The binder covered a sheet-like surface of a DUF3224 domain-containing protein from Actinomycetes. Aromatic and small side chains lined the strands there, with charged residues and glycine-rich loops around them.

Target sequence: MNPTSPTGNPTSPTGQTGPTRASGTFTVAAFEPTSLEPDPAVETALPVTVATMEKRYEGEVNGRSATLFTSAYDTGAGTGTYVAMESFEGTLAGRAGTFNFVHAASTTAGSGRLGEYFTVVPGSGTGELAGITGGGGLAVDEDGTHRVWFDYALGD

Starting binder: MKKEKEKKKKEKEKEKLINLLGMALFELGPDPKFLKGAKNPEEYIEKLKEKFPGSPFASKFIDKIESI

Folding the sequences together gives this model.
Amino acid sequence: MNPTSPTGNPTSPTGQTGPTRASGTFTVAAFEPTSLEPDPAVETALPVTVATMEKRYEGEVNGRSATLFTSAYDTGAGTGTYVAMESFEGTLAGRAGTFNFVHAASTTAGSGRLGEYFTVVPGSGTGELAGITGGGGLAVDEDGTHRVWFDYALGD
Amino acid sequence: MKKEKEKKKKEKEKEKLINLLGMALFELGPDPKFLKGAKNPEEYIEKLKEKFPGSPFASKFIDKIESI
Repeated sequence: MNPTSPTGNPTSPTGQTGPTRASGTFTVAAFEPTSLEPDPAVETALPVTVATMEKRYEGEVNGRSATLFTSAYDTGAGTGTYVAMESFEGTLAGRAGTFNFVHAASTTAGSGRLGEYFTVVPGSGTGELAGITGGGGLAVDEDGTHRVWFDYALGD
Repeated sequence: MKKEKEKKKKEKEKEKLINLLGMALFELGPDPKFLKGAKNPEEYIEKLKEKFPGSPFASKFIDKIESI
């Protein structure tokens, strides 16, 4: 006889059955254009440009990231695309380590975020974040606060 | 001739930086629709100043563009 234990239910296991979310806010600490251009060049209607960016994070996402920000954009039309590859160092929900993540989005005539892509780069994790995979997103609150979240799993 | 060439070079550099900032603002929000229709660098800078009068990020980048 192995009765189920109707009393004394254990504390629910955490994080074992689905992706874990870590959320935070960030500010941009630096944003610097570079002279980097495609080589060999191909002339199009929208030149490709590259900048570096540094972000500082607070919350369940805590630390900093360094970004290579690639852009092709027409300010007058409000149309273009960015791709950002970032290196993060800090903690996710108290787990310390590093990893890369990539995100991109397009807009046409200022129409919001189209074709959005946001992924943790597989194989990039170190420390307590070794084996990290998953996705996430970005948003800006009405008051201008920048938000980020990662929906991630650790490879165990 | 020389003066005209220098003017065109500076204008191209400003345009490149304005477009880069415009895309960065799109990535970071707020909605960049307020930048639509700017016809020249001066009009673009005016729209940015009006929208973000106290933003350290925007102010630093605007200073960079205006220094050209």

The binder, a 68-residue miniprotein, laid its first helix across this surface, with a loop and two further helices reaching the margins. Every structure and change in binding described here was computed, and none was measured. Each candidate was made from the best design so far and compared with it.

## Candidate 1: Positions 19 and 20

Asn19Thr/Leu20Gln altered neighbors in the first helix. Asn19 had hydrogen-bonded to target Tyr73 and Thr75, while Leu20 lay against target Phe31, Pro33, Ala51 and Phe69. Predicted affinity was lower, and no reliable binding arrangement emerged. Burying a polar glutamine in that hydrophobic patch may have been costly.

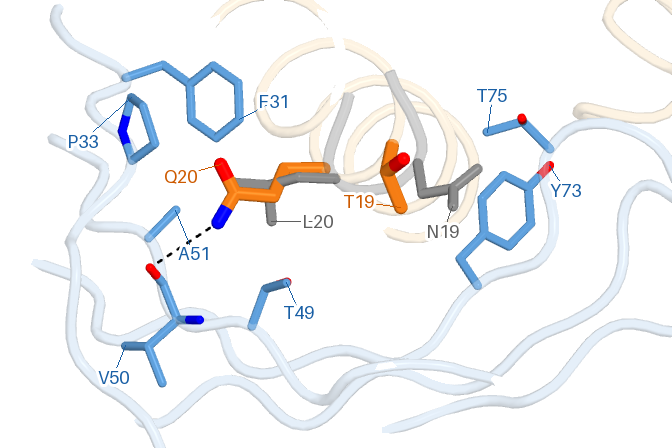
Leu20Gln and Asn19Thr near target Phe31, Pro33, Tyr73 and Thr75, with old side chains gray, new ones orange and target residues blue. Each close-up shows one of several predicted models, with close polar atoms joined by dashes; some don't hold up in repeat predictions, and the text doesn't count them.

## Candidate 2: First helix and loop

In Leu20Met/Glu27Asp/Asp31Val/Leu35Met, Leu20 changed along with Glu27, which had formed a salt bridge with target Lys55. Asp31 had grazed target Gly110, and Leu35 had rested on target Thr75. The calculation disfavored the set. Its placement was too uncertain to single out a cause.

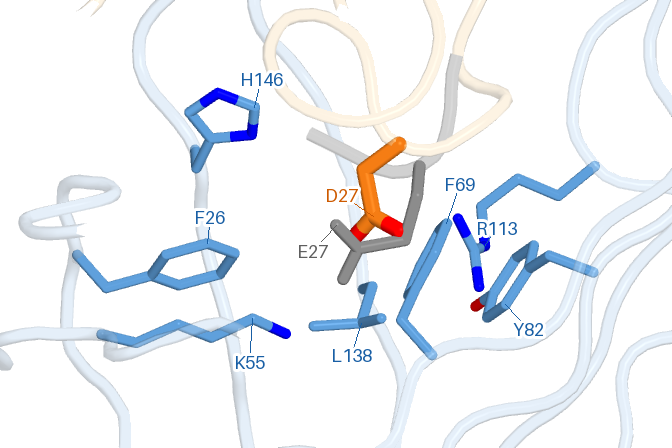
Glu27Asp among target Lys55, Phe69, Tyr82 and Arg113.

## Candidate 3: Position 28

Leu28Thr replaced a leucine that had touched target Phe26 and Val28 and made a backbone hydrogen bond to target His146. The mutation was expected to enhance affinity and was carried forward. Threonine kept the side-chain contacts and added target Met53, although backbone bonds to target His146 and Arg113 disappeared. A compact, branched residue probably fitted this spot better.

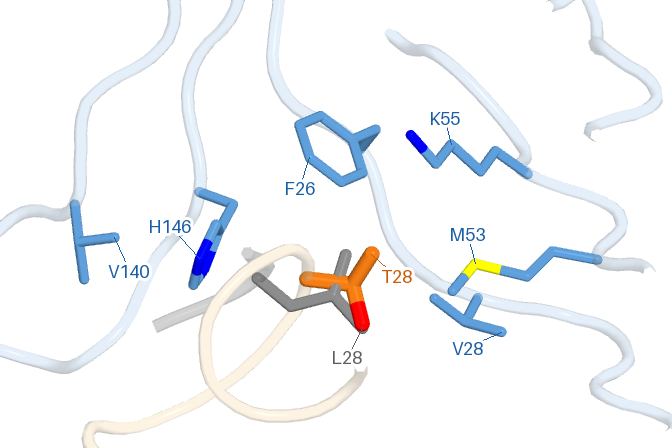
Leu28Thr beside target Phe26, Val28, Met53 and His146.

## Candidate 4: Positions 16 and 21

Lys16Tyr/Leu21Ile removed a lysine paired with target Glu37 and a leucine touching target Phe31. This candidate was expected to be a weaker binder, and it could not be placed with confidence. Tyrosine cannot form the salt bridge, but isoleucine, which is less suited to helices than leucine, may also have contributed.

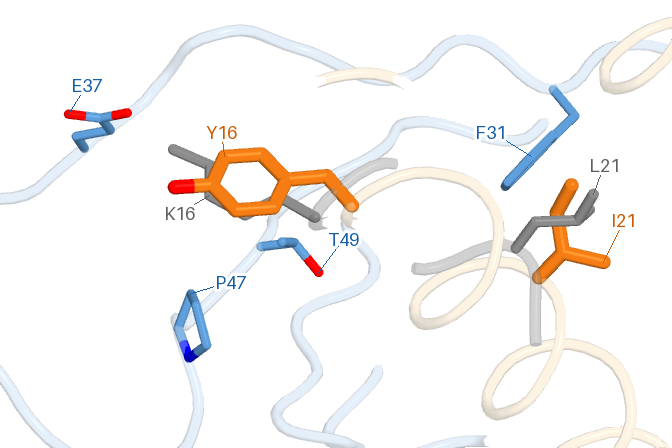
Lys16Tyr and Leu21Ile with target Phe31, Glu37, Pro47 and Thr49.

## Candidate 5: Positions 20 and 60

Leu20Tyr/Lys60Ala changed the leucine in the hydrophobic patch and a third-helix lysine that only brushed target Glu32. The pair was expected to reduce affinity and gave no dependable model of the complex. With glutamine, methionine and now tyrosine all in disfavored candidates, the patch seemed to prefer leucine's shape as well as its nonpolar character.

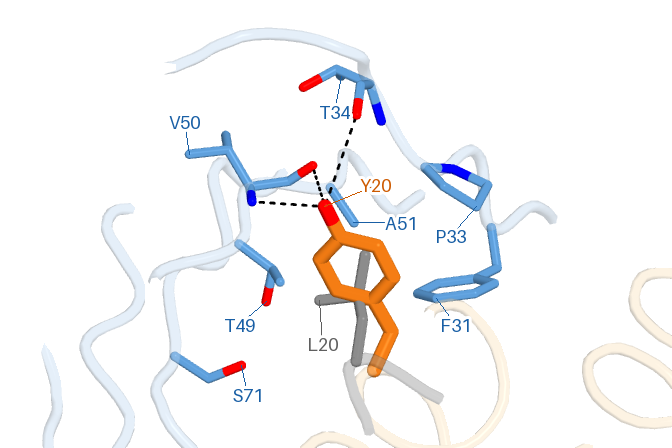
Leu20Tyr near target Phe31, Pro33, Thr49 and Ala51.

## Candidate 6: Positions 19 and 57

Asn19Asp/Phe57Trp combined changes to the asparagine bonded to target Tyr73 and Thr75 and a third-helix phenylalanine resting on target Val28. Predicted affinity rose, and both were kept. Aspartate preserved the hydrogen bonding to Thr75 despite lying near the like charge of target Asp74, while tryptophan spanned target Val28 and Phe31. The larger ring plausibly buried more surface, though neither mutation was tested alone.

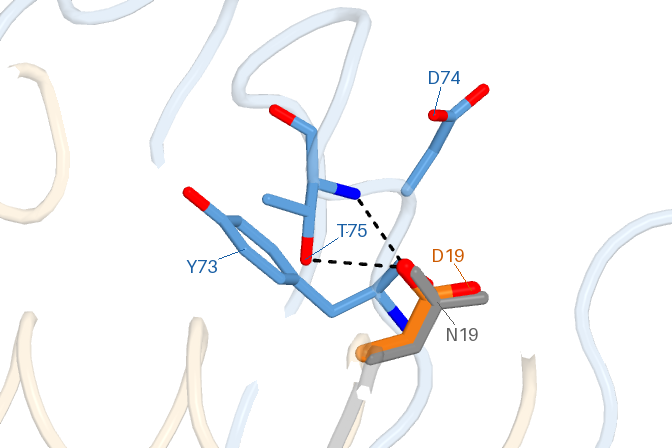
Asn19Asp beside target Tyr73, Asp74 and Thr75.

## Candidate 7: Positions 16 and 18

Lys16Arg/Ile18Asn replaced a lysine lying on target Pro47 and Thr49 and an isoleucine pressed against target Thr75. The calculation disfavored the pair. Arginine reached the backbone of target Thr34, but asparagine kept only a backbone bond to Thr75, and binder Leu35 lost contact there too. The loss of nonpolar cover over Thr75 was a likely cost.

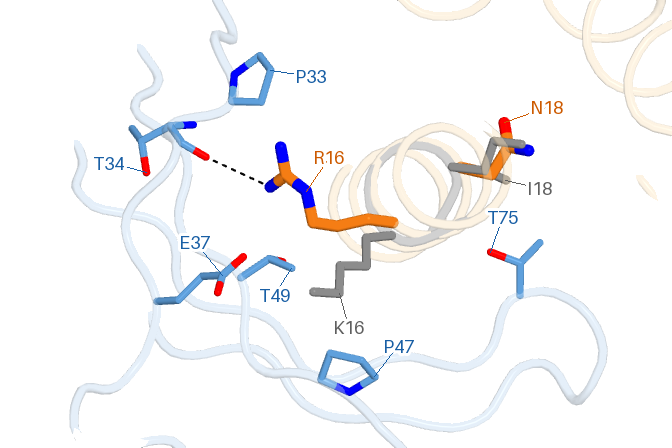
Lys16Arg and Ile18Asn with target Thr34, Pro47, Thr49 and Thr75.

## Candidate 8: Positions 18 and 21

Ile18Ala/Leu21Ile shortened the same isoleucine and reshaped a leucine now only skimming target Phe31. A weaker binder was predicted. Ile21 settled against Phe31, but Ala18 hardly reached target Thr75, and binder Leu35, Trp57 and Phe61 each lost packing. This again suggested that position 18 needed nonpolar bulk.

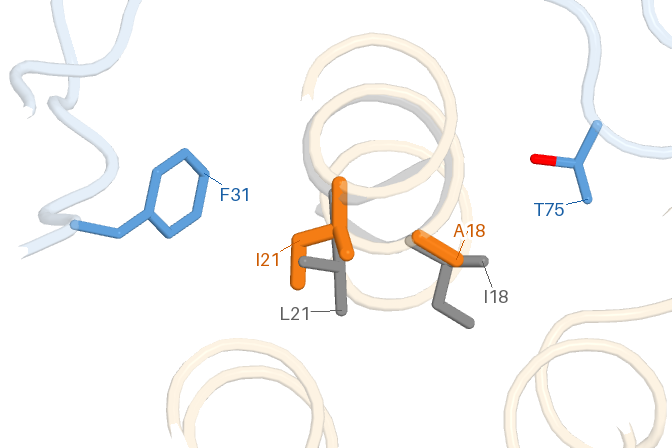
Ile18Ala and Leu21Ile near target Phe31 and Thr75.

## Candidate 9: Four hydrophobic residues

Leu20Lys/Leu21Ile/Phe26Met/Phe61Met changed Leu20, Leu21 and Phe61, all near target Phe31, plus Phe26, which had nestled between target Tyr82, Thr107 and Arg113. Predicted affinity fell sharply, with no trustworthy placement of the binder. A charge in the hydrophobic site of Leu20 was the likeliest cause, since burying one means stripping away its water.

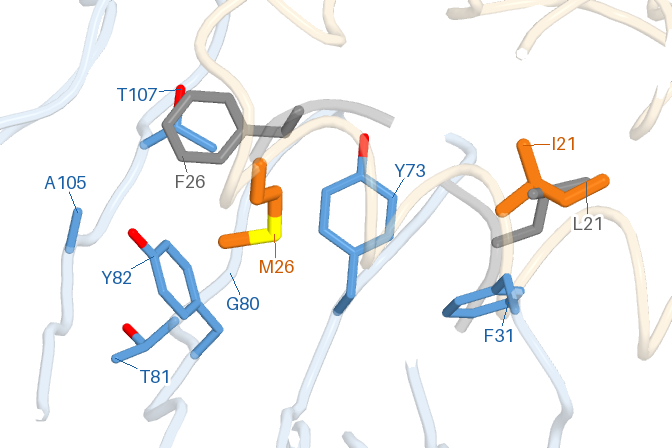
Phe26Met and Leu21Ile with target Phe31, Tyr82, Ala105 and Thr107.

## Candidate 10: First and third helices

Asp19Gln/Phe26Thr/Glu27Leu/Trp57Ile replaced the residues bonded to target Thr75 and Lys55, along with the rings lying on target Tyr82 and Val28. These mutations were expected to reduce affinity. The binder shifted, position 19 lost its hydrogen bonds, Thr26 left Tyr82, and Ile57 missed target Phe31. A new bond from Thr26 to target Tyr73 apparently could not compensate.

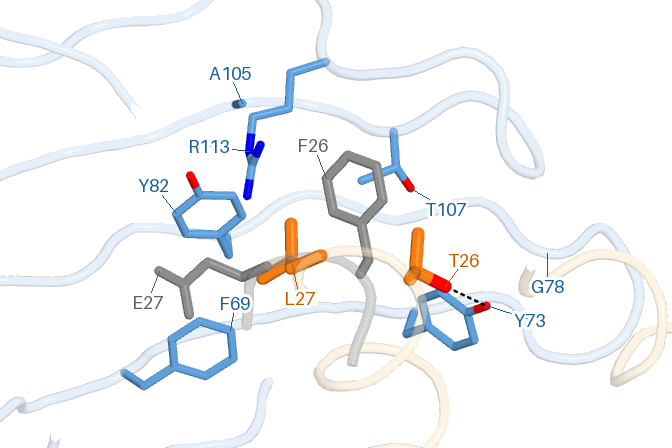
Glu27Leu and Phe26Thr among target Phe69, Tyr73, Tyr82 and Thr107.

## Candidate 11: Positions 26 and 60

Phe26Leu/Lys60Tyr changed the ring beside target Tyr82 and a lysine that by now formed a salt bridge with target Glu32. Predicted affinity was lower. Tyr60 gained contacts around target Phe31, but the salt bridge was gone, Leu26 no longer reached target Ala105 or Gly112, and binder Leu20 left target Phe69. Either mutation could have been responsible.

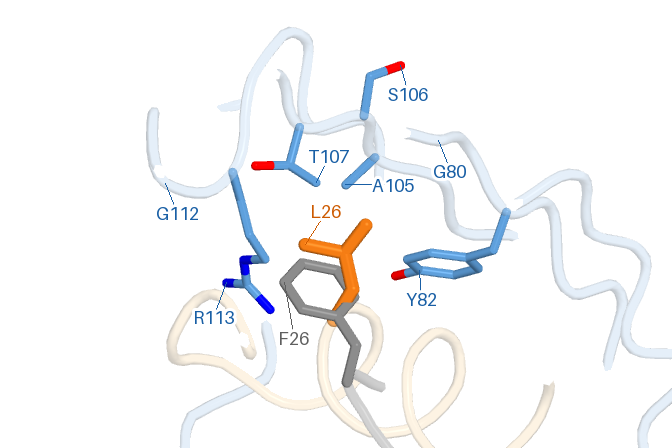
Phe26Leu near target Tyr82, Ala105, Thr107 and Arg113.

## Candidate 12: Positions 35 and 64

Leu35Ile/Lys64Glu altered the loop leucine on target Thr75 and a lysine that paired with target Glu32 and touched target Pro33. The result was disfavored by the calculation. Ile35 made only glancing contact, and Glu64 put a negative charge beside Glu32, probably turning attraction into repulsion.

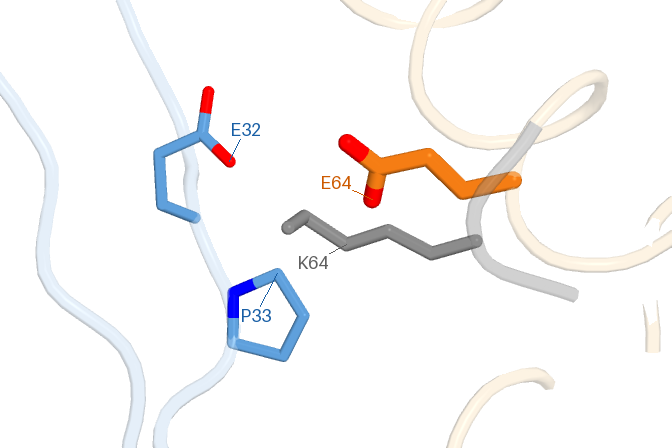
Lys64Glu beside target Glu32 and Pro33.

## Candidate 13: Positions 17, 23, 32 and 60

Leu17Val/Met23Arg/Pro32Ala/Lys60Asn included Met23, which had been enclosed by target Phe69, Ser71, Tyr73, Gly80, Thr81 and Tyr82. Leu17 had touched target Pro33, Pro32 had grazed target Tyr73, and Lys60 had paired with target Glu32. A much weaker binder was expected, and its position was unresolved. The methionine pocket probably could not accommodate a long, charged arginine.

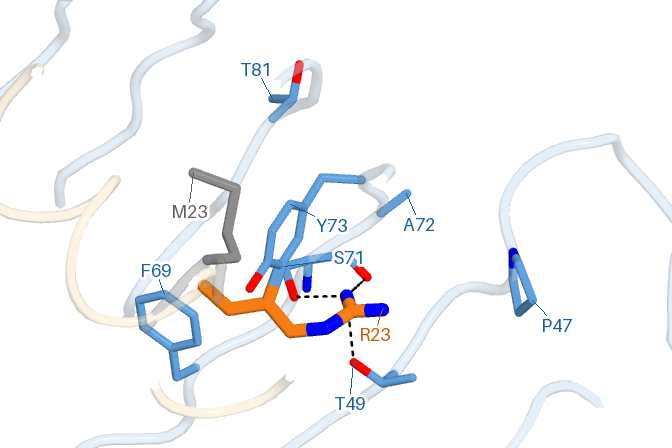
Met23Arg near target Phe69, Ser71, Tyr73 and Thr81.

## Candidate 14: Positions 8, 26, 27 and 61

Lys8Glu/Phe26Leu/Glu27Ser/Phe61Met changed a lysine without steady contacts, the neighboring residues 26 and 27 on target Tyr82, and the ring on target Phe31 and Pro33. Predicted affinity was essentially unchanged, and the set was not kept. Leu26 and Met61 retained most of the packing. Ser27 gave up the salt bridge to target Lys55 but also removed a like charge near target Glu86, effects that may have offset each other.

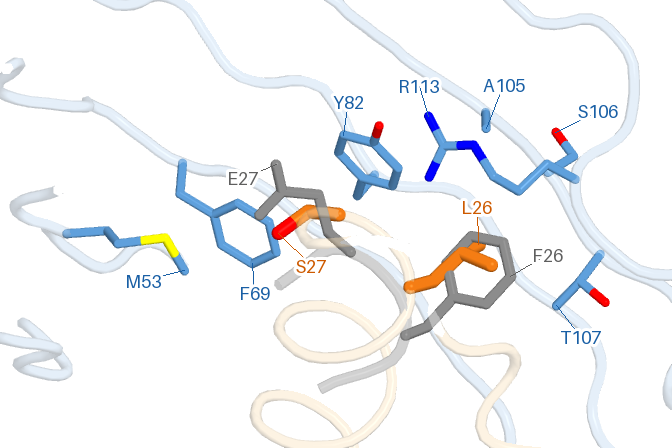
Glu27Ser and Phe26Leu with target Phe69, Tyr82, Thr107 and Arg113.

## Candidate 15: Positions 21, 23, 35 and 61

Leu21Val/Met23Leu/Leu35Gln/Phe61Leu replaced the pocket methionine, the leucine on target Thr75 and two residues next to target Phe31. The calculation strongly disfavored them. Leu23 no longer reached target Gly80, Thr81 or Tyr82, Val21 and Leu61 missed Phe31, and Gln35 moved to target Gly110. Branched leucine may have been unable to follow methionine's path into the pocket.

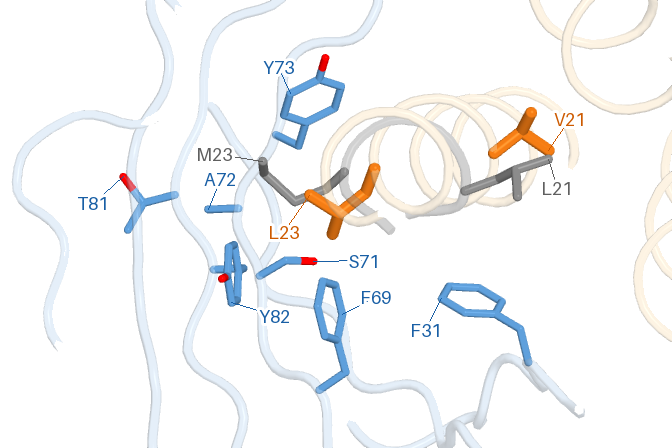
Met23Leu and Leu21Val among target Phe31, Phe69, Tyr73 and Tyr82.

## Candidate 16: Two loop residues

Lys36Arg/Ser55Glu changed residues that had made no lasting contact with the target. The pair was expected to enhance affinity and was carried forward. Arg36 reached target Ala109, binder Pro30 met target Val140, and binder Asp31 bonded to the backbone of target Gly110, while Glu55 stayed clear. Closer seating of the first loop may explain the gain, though Glu55 could have acted indirectly.

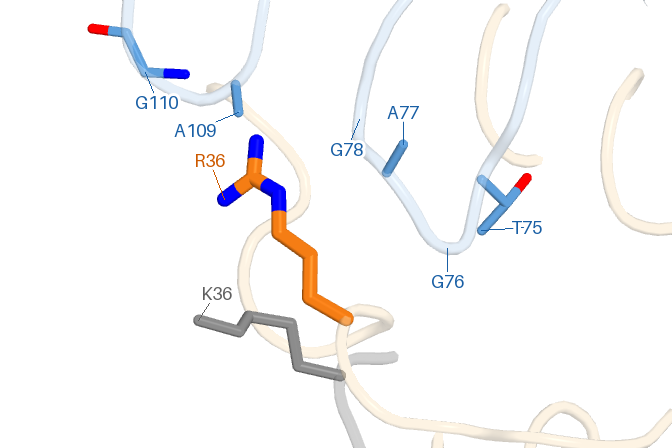
Lys36Arg near target Ala77, Gly78, Ala109 and Gly110.

## Candidate 17: Positions 26 and 61

Phe26Leu/Phe61Met removed the rings that had rested on target Tyr82 and Phe31, respectively. Predicted affinity dropped. Met61 kept its partners, and Leu26 gained a backbone bond to target Arg113 but lost Tyr82, while binder Asp31 and Tyr44 lost hydrogen bonds. Since both mutations had been tolerated in candidate 14, their effect seemed to depend on the surrounding residues.

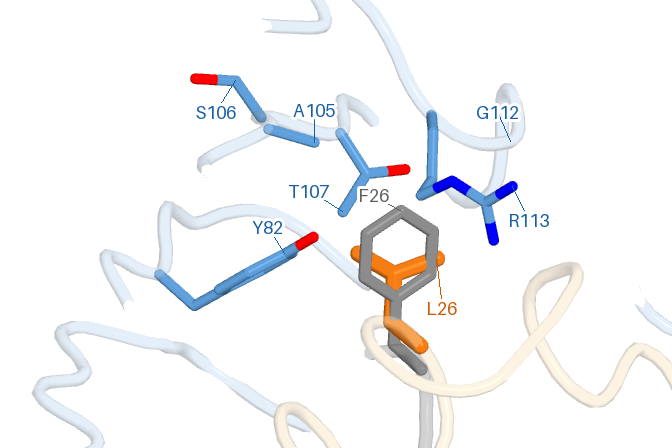
Phe26Leu beside target Tyr82, Thr107, Gly112 and Arg113.

## Candidate 18: Positions 16, 26, 27 and 30

Lys16Arg/Phe26Leu/Glu27Ser/Pro30Ile changed the salt-bridge partners of target Glu37 and Lys55, the ring on target Tyr82, and the proline on target Val140. This candidate was expected to be a stronger binder and was kept. Arg16 made little contact, Leu26 held Tyr82, and Ser27 touched target Phe69 and Tyr82. Ile30 covered target Val140 and His146, and binder residues 31 to 33 gained contacts. Better loop packing may have outweighed the lost salt bridges.

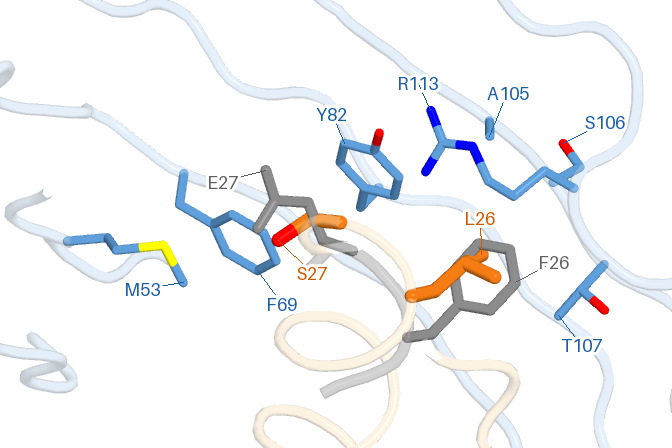
Glu27Ser and Phe26Leu among target Phe69, Tyr82, Ala105 and Arg113.

## The resulting design

Candidate 18 was the best overall, with a confidently modelled interface and a predicted affinity far above that of the starting binder. It carried Lys16Arg/Asn19Asp/Phe26Leu/Glu27Ser/Leu28Thr/Pro30Ile/Lys36Arg/Ser55Glu/Phe57Trp.

Final binder: MKKEKEKKKKEKEKERLIDLLGMALLSTGIDPKFLRGAKNPEEYIEKLKEKFPGEPWASKFIDKIESI

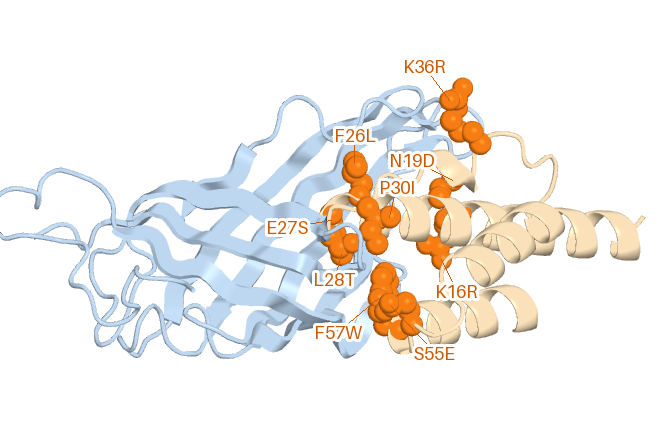
The final complex, with the target pale blue, the binder pale orange and side chains that differ from the start shown as orange spheres.

## What this target wants

The predictions favored a hydrophobic core of binder Leu20, on target Phe31, Pro33 and Phe69, and binder Met23, between target Phe69, Tyr73 and Tyr82. Every candidate that altered either was disfavored, especially when a charge was introduced, although other mutations always came along. Around target Thr75, they favored nonpolar Ile18 and Leu35 with a short hydrogen-bonding aspartate at binder position 19.

Compact Thr28 was the only mutation favored on its own. Binder Trp57 over target Val28 and Phe31, Ile30 on target Val140 and His146, and Arg36 beside target Ala109 were favored in combinations. Leucine at binder position 26 matched or improved on the prediction for phenylalanine only when Ser27 accompanied it. Salt bridges from binder positions 16 and 27 appeared dispensable, whereas the predictions favored keeping Lys64 opposite target Glu32 and avoiding a negative charge there.